Q: Which surface of the target does this nanobody cover?

The target, a DUF4174 domain-containing protein from Roseimaritima: MSDPNAFQPVLVIVDGAPALWRLSEPVEGSQSDGGALALAVFSDAERANQYGQSELGAGRFRIETPDPQVTVRVLAACVQQGVAVAVLNPTGTTAGRAFDLKAILRRVREQLRAGEPLQF

The starting nanobody: QVQLVESGGGLVQPGGSLRLSCAASGFTLSDYYSSWVRQAPGEGFEWVSSIDSDGKTYDGDSAKGRFTTSRDDAKNTLYLQMSNLQPEDTGVYYCATYKEYGRAVALGSWGQGTQVTVSS

Here is the predicted structure of the unmutated complex.
Amino acid sequence: MSDPNAFQPVLVIVDGAPALWRLSEPVEGSQSDGGALALAVFSDAERANQYGQSELGAGRFRIETPDPQVTVRVLAACVQQGVAVAVLNPTGTTAGRAFDLKAILRRVREQLRAGEPLQF
Amino acid sequence: QVQLVESGGGLVQPGGSLRLSCAASGFTLSDYYSSWVRQAPGEGFEWVSSIDSDGKTYDGDSAKGRFTTSRDDAKNTLYLQMSNLQPEDTGVYYCATYKEYGRAVALGSWGQGTQVTVSS
Repeated sequence: MSDPNAFQPVLVIVDGAPALWRLSEPVEGSQSDGGALALAVFSDAERANQYGQSELGAGRFRIETPDPQVTVRVLAACVQQGVAVAVLNPTGTTAGRAFDLKAILRRVREQLRAGEPLQF
Repeated sequence: QVQLVESGGGLVQPGGSLRLSCAASGFTLSDYYSSWVRQAPGEGFEWVSSIDSDGKTYDGDSAKGRFTTSRDDAKNTLYLQMSNLQPEDTGVYYCATYKEYGRAVALGSWGQGTQVTVSS
């Protein structure tokens, strides 16, 4: 059922906000040097917990799996802060697939307009 | 009292230069990942450039070749030197700081912004 490379928004919360991850390489189609921030997302709570423990430290984070409407608000807030990308299952220096947040939000808006269930 | 105060914005002609400042108080700026982010009228936010706690800089698409981010640790101040400004650089420029946990970061503070207007 789960695709380890699919967008699945389990979040790590630190200091009341979703954890971000520093990209080491440019986003595809960008001329940047890397260093942009991406939203960290996780396919499951276990990976989110491992990330929180290793990167943030015990007692500094919470794991959340917000319902779809709350998730959309988190993604929109990220885009409004200039965070254009989410990365799946970051660990130390590596991460899985990257997702374009604006593209996800566009798809979700179309689903809402059509009265369809939200799918990420 | 944690505070970030941007200054140095103003009206400039195309091709001109400005230096923006972001003075931090209540915390040590060099312990943080620091970014410049801008918002043009009617647009979302765009990441401009960043400097990490080691002093390494990262430039987004709009900054590459034209803007330089630096930090003066003695003055606890972040700078953005902008050159060859064009009308599309018009907007409100914000500094933001993020606490570093390796490659993970968490939002610390945002400033209130300084207006840059480029017009003839």

A: It covers strands carrying target L20, R22 and L37, the loop around D33, and nearby helices bearing Y51, L56 and Q81. Numbering runs sequentially along each chain, not by an antibody scheme. All structures and outcomes here are computed, not measured.

Q: Are the binder replacements D to E at position 59, Y to Q at 98 and G to Y at 102 favourable or unfavourable?

A: Strongly unfavourable, by prediction. Binder Y98 originally rests against target L20 and L37, which glutamine may cover poorly. The variant has no reliable pose, however, and any of the three could be responsible.

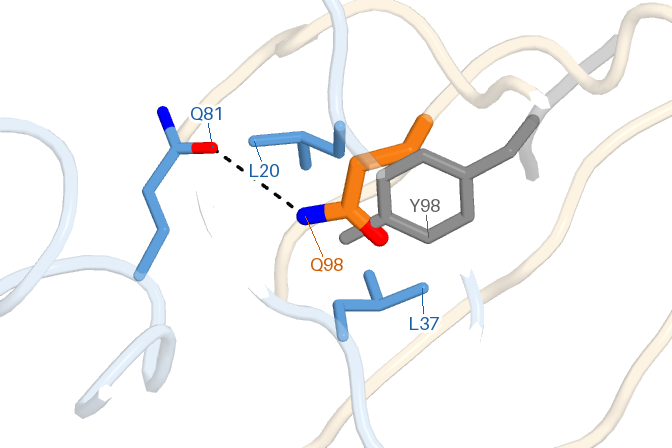
Y to Q at position 98, old side chain gray and new orange, with target L20, L37 and Q81 in blue. Each close-up shows one of several predicted models, with close polar atoms joined by dashes; the discussion ignores those that don't recur across predictions.

Q: What do D to G at position 52, Y to F at 98 and A to R at 104 do to affinity?

A: They lower predicted affinity sharply. Glycine cannot keep binder D52's salt bridge to target R22, and arginine may crowd target Y51, where alanine fits. The new contacts are uncertain.

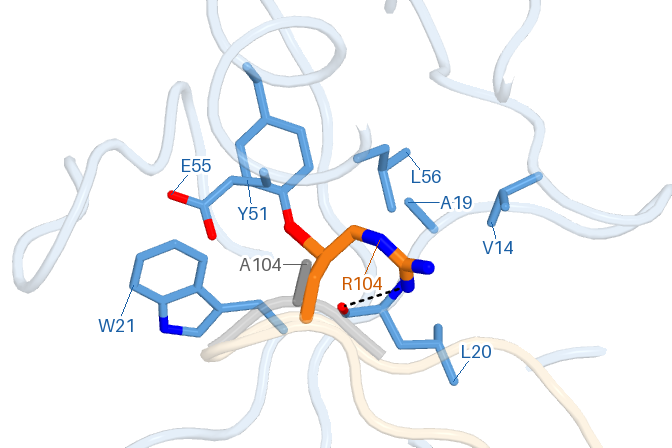
A to R at position 104, with target W21, Y51, E55 and L56.

Q: How do Y to A at position 98 and V to W at 105 compare with the incumbent, the best design so far?

A: They probably underperform it. Both original CDR3 residues touch target L20 and L37. Losing the tyrosine ring may leave a gap, but this step yields no dependable structure and cannot separate the two.

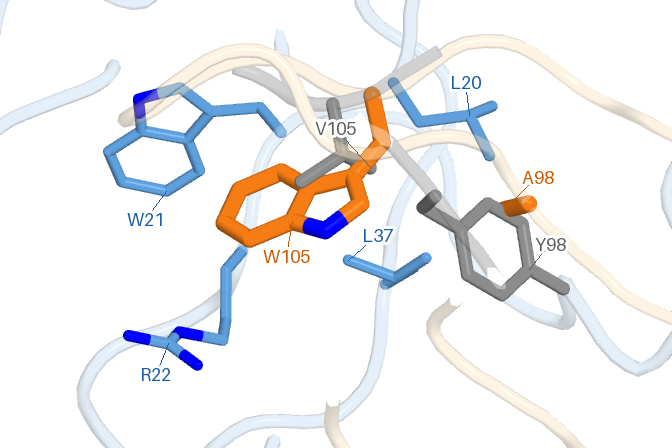
V to W at position 105 and Y to A at 98, with target L20, W21, R22 and L37.

Q: Does A to K at position 104 alone sacrifice binding strength?

A: Yes, predicted strength falls steeply. The alanine sits against target Y51, and the lysine variant cannot be placed reliably. A long, charged side chain plausibly fits badly where a methyl group meets an aromatic ring.

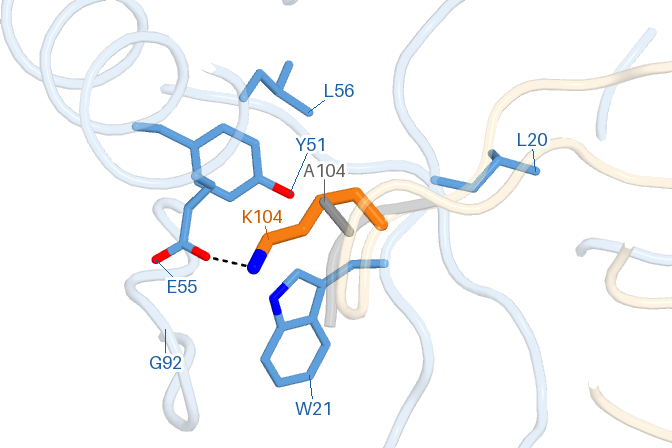
A to K at position 104, with target W21, Y51, E55 and L56.

Q: I need a binder at least as good as the incumbent. Does Y to L at position 58 clear that bar?

A: No, it is predicted to fall short. The CDR2 tyrosine lies on target G34 and G35, whereas leucine meets A36, and hydrogen bonds from binder Y33 and D59 to this stretch disappear. A flat ring may suit exposed glycine backbone better than a branched chain.

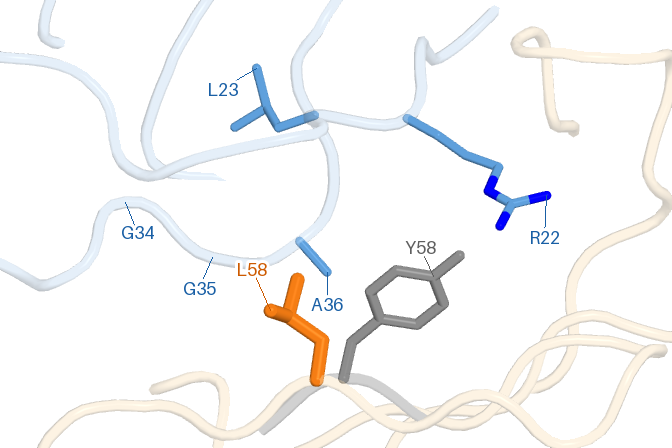
Y to L at position 58, with target G34, G35 and A36.

Q: Is Y to E at position 58 with D to G at 59 neutral?

A: No, it is modelled as very detrimental, with no clear binding geometry. The ring over target G34 and G35 is gone, and glycine may loosen the backbone that bonds to target D33.

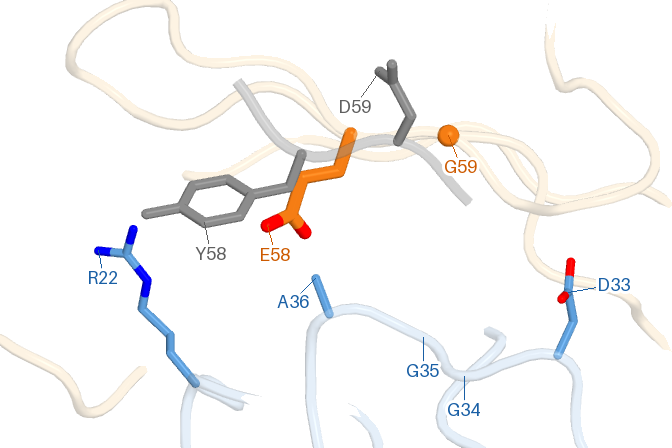
Y to E at position 58 and D to G at 59, with target D33, G34 and G35.

Q: Are Y to F at position 33, D to N at 59 and K to L at 99 favourable or unfavourable?

A: Highly unfavourable in the prediction. Like charges near target D33 and R60 are removed, but so is the hydroxyl that bonds to target G35. Without a trustworthy pose, the cause stays open.

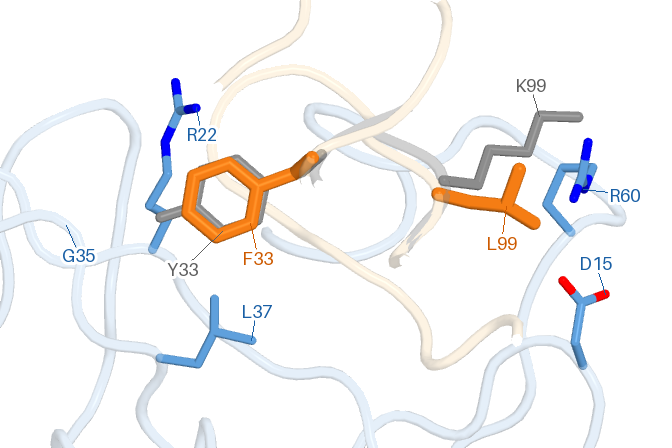
Y to F at position 33 and K to L at 99, with target R22, G35, L37 and R60.

Q: How does affinity respond to S to A at position 34, V to L at 105 and G to A at 108?

A: Predicted affinity rises, and all three enter the incumbent. Binder L105 keeps the backbone bond to target L20 and packing on R22 and L37, while neither alanine makes steady contact. Binder V37 and Y98 gain contacts with target Q81, so CDR3 may settle differently, though no single replacement can be credited.

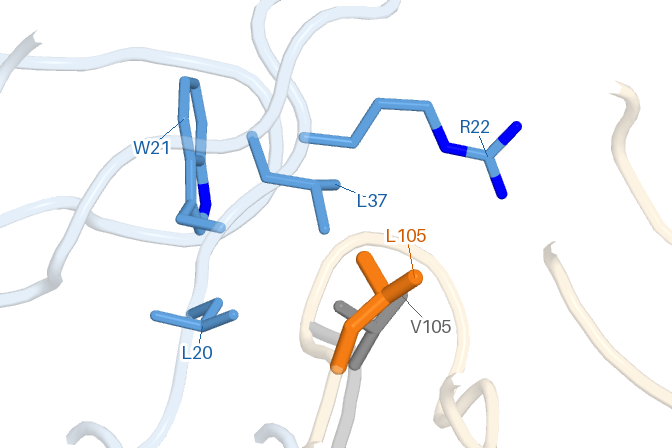
V to L at position 105, with target L20, W21, R22 and L37.

Q: Evaluate K to Y at position 99, E to W at 100 and Y to H at 101.

A: They probably underperform the incumbent badly. Binder E100 pairs with target R22, and binder Y101 touches target V14 and L56 while bonding to D15 and R60. The replacements may disrupt this network, but their placement is unresolved.

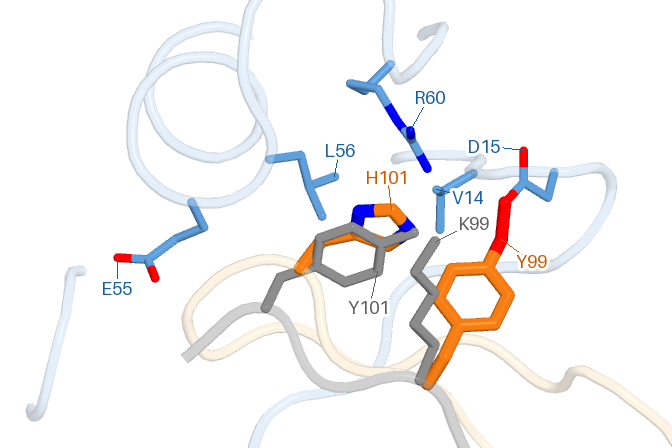
Y to H at position 101 and K to Y at 99, with target V14, D15, L56 and R60.

Q: Do Y to G at position 33 and Y to F at 58 sacrifice strength?

A: No, predicted strength is about preserved, and the incumbent stays. Glycine gives up contacts with target R22, G35 and L37, and both salt bridges to R22 vanish. Binder F58 now leans on R22 as well as G35, which may compensate.

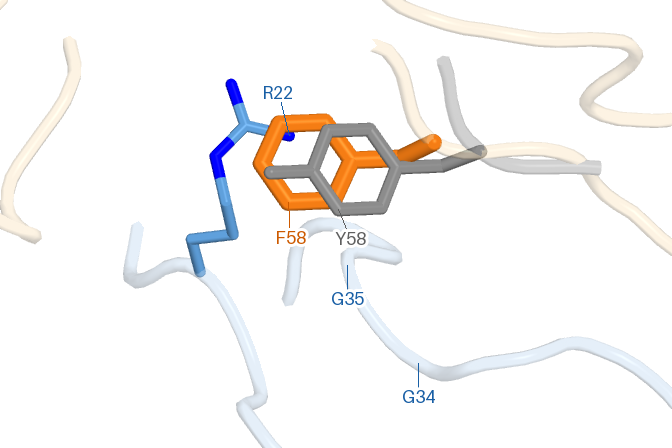
Y to F at position 58, with target R22, G34 and G35.

Q: Does Y to T at position 58 with Y to E at 98 at least match the incumbent?

A: No, it is expected to fall far short. No convincing complex emerges, but two contacting rings are removed, and a charge beside greasy target L20 and L37 is probably costly.

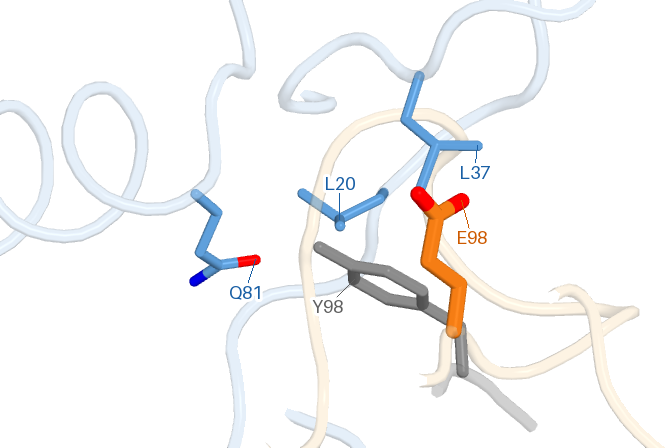
Y to E at position 98, laid onto the earlier design's pose, with target L20, L37 and Q81.

Q: Are Y to R at position 33 and Y to T at 58 neutral?

A: No, they are computed to be severely detrimental. Arginine could repel target R22, which the tyrosine touches, and threonine offers target G35 no ring. Both are inferences, since the pose is uncertain.

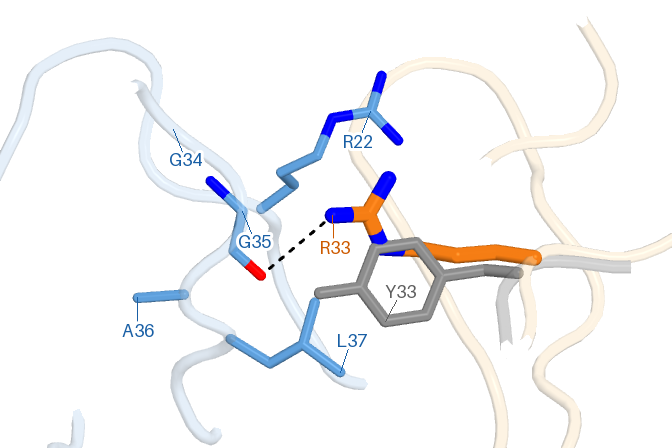
Y to R at position 33, with target R22, G35 and L37.

Q: Is D to K at position 59 favourable or unfavourable?

A: Favourable, by prediction, and it joins the incumbent. The aspartate only grazes target D33, whereas the lysine's backbone hydrogen-bonds to it. Removing a negative charge plausibly lets the loops approach, although the lysine shows no salt bridge.

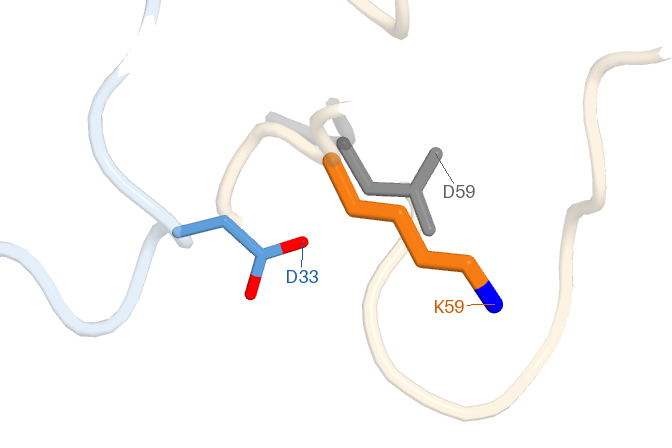
D to K at position 59, with target D33.

Q: What do G to Y at position 102, R to E at 103 and L to I at 107 do to affinity?

A: Modelled affinity drops greatly. Binder R103 bonds to the backbone of target R22, and binder L107 touches target Q81. Reversing the charge or losing glycine's flexibility may upset CDR3, but no firm structure shows how.

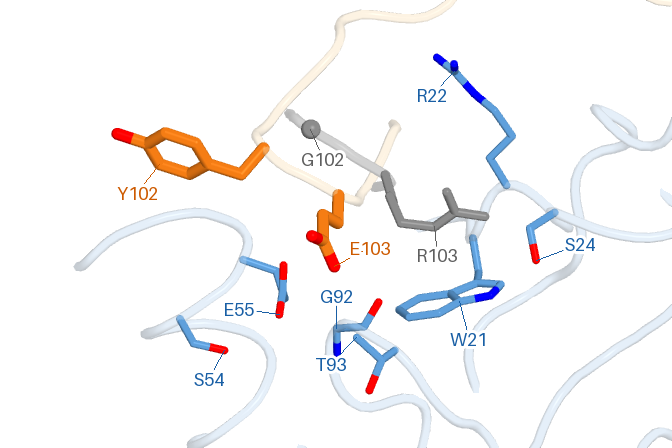
R to E at position 103 and G to Y at 102, with target W21, R22, E55 and T93.

Q: How do Y to F at position 33 and Y to M at 101 compare with the incumbent?

A: They probably underperform it by a wide margin. Phenylalanine still touches target R22 and L37 but loses the bond to G35. Methionine keeps target L56 but loses V14 and the bond to D15. Either replacement could contribute.

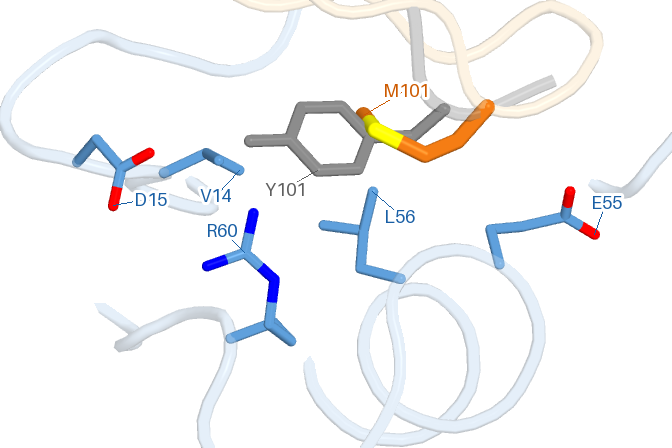
Y to M at position 101, with target V14, D15 and L56.

Q: Does L to Y at position 107 sacrifice strength?

A: Yes, predicted strength declines. Both side chains touch target Q81, but binder Y98 loses its hydrogen bond there, as does binder Y58 with target R22. The larger ring may displace its neighbours.

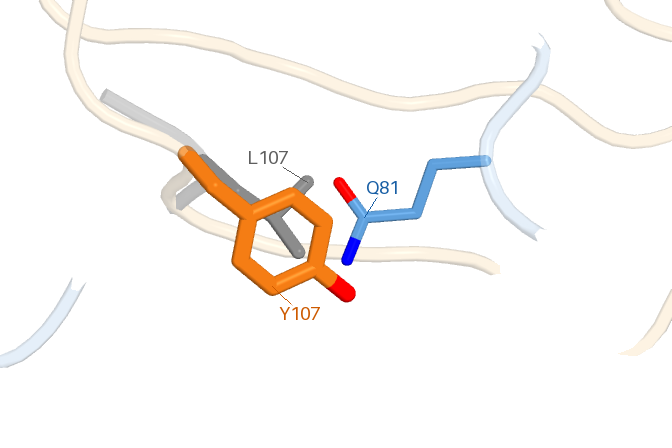
L to Y at position 107, with target Q81.

Q: Is Y to D at position 33 with Y to F at 101 at least as good as the incumbent?

A: No, it falls short in the prediction. Aspartate forms a salt bridge with target R22, but binder D52 loses its own, perhaps cancelling the gain. Phenylalanine still covers target V14 and L56 but cannot bond to D15.

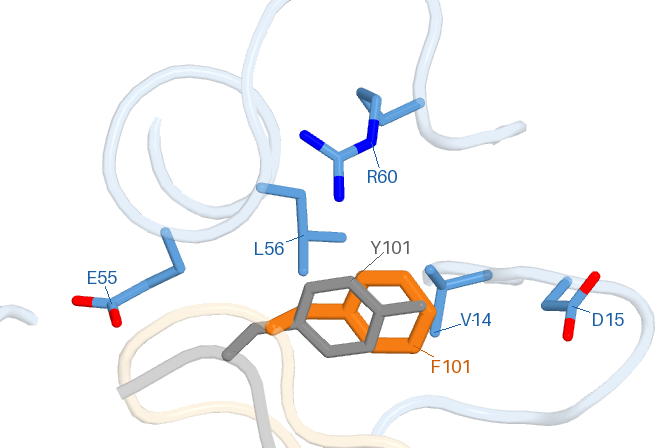
Y to F at position 101, with target V14, D15 and L56.

Q: Are L to W at position 105 and A to I at 106 neutral?

A: No, they are predicted to be beneficial, and both are carried forward. Tryptophan keeps leucine's contacts and adds packing on target L20 and W21. Isoleucine settles against target V14 and A19, where alanine hardly reaches. Together they may bury enough nonpolar surface to outweigh losing both salt bridges to target R22.

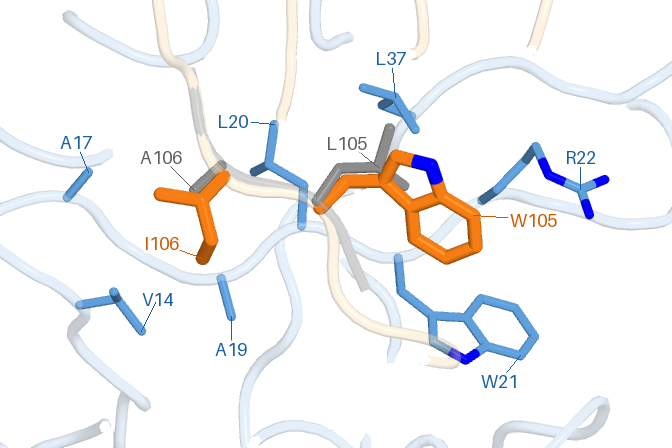
L to W at position 105 and A to I at 106, with target V14, A19, L20, W21, R22 and L37.

Q: Are K to D at position 59, R to H at 103 and W to L at 105 favourable or unfavourable?

A: Strongly unfavourable, as modelled. Aspartate loses the bonds to target D33, histidine the bond to target R22's backbone, and leucine the packing on target L20 and W21. The salt bridges to R22 return without rescuing this step.

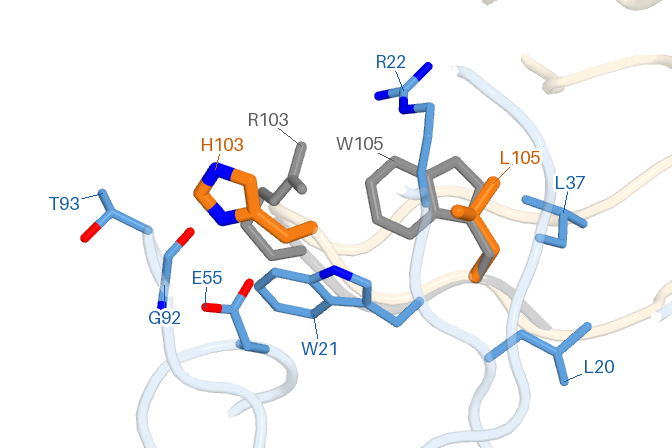
R to H at position 103 and W to L at 105, with target L20, W21, R22, E55 and G92.

Q: Which design is best overall?

A: The one carrying A34, K59, W105, I106 and A108, which is predicted to bind far better than the start, with a confidently modelled interface.

Its sequence: QVQLVESGGGLVQPGGSLRLSCAASGFTLSDYYASWVRQAPGEGFEWVSSIDSDGKTYKGDSAKGRFTTSRDDAKNTLYLQMSNLQPEDTGVYYCATYKEYGRAWILASWGQGTQVTVSS

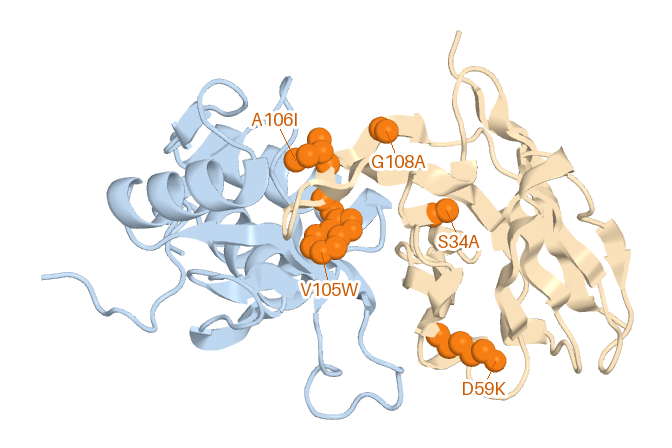
The whole final complex, target pale blue and binder pale orange, with side chains that differ from the start as orange spheres.

Q: What does this target want from a binder?

A: The predictions favour a CDR3 that bonds to the backbone of target L20 and covers the surrounding nonpolar surface with large side chains: binder Y98, W105 and I106, the last two supported as a pair. They prefer small alanine to lysine at 104, and leucine to tyrosine at 107. Binder Y101 and R103 look worth keeping, though that evidence comes from combined replacements.

In CDR2, they favour an aromatic ring at 58 over target G35, and lysine rather than aspartate at 59 beside target D33. Binder Y33 is ambiguous, since its loss is tolerated in one pairing with F58. Framework D61 and K64 also hold the target's D33 loop, while binder V37, F45 and W110 meet the helix at target Q80 and Q81, though none of these is varied.

The predictions argue against nonaromatic residues at 58 or 98, long charged ones at 104, and giving up packing or backbone bonds to keep salt bridges with target R22.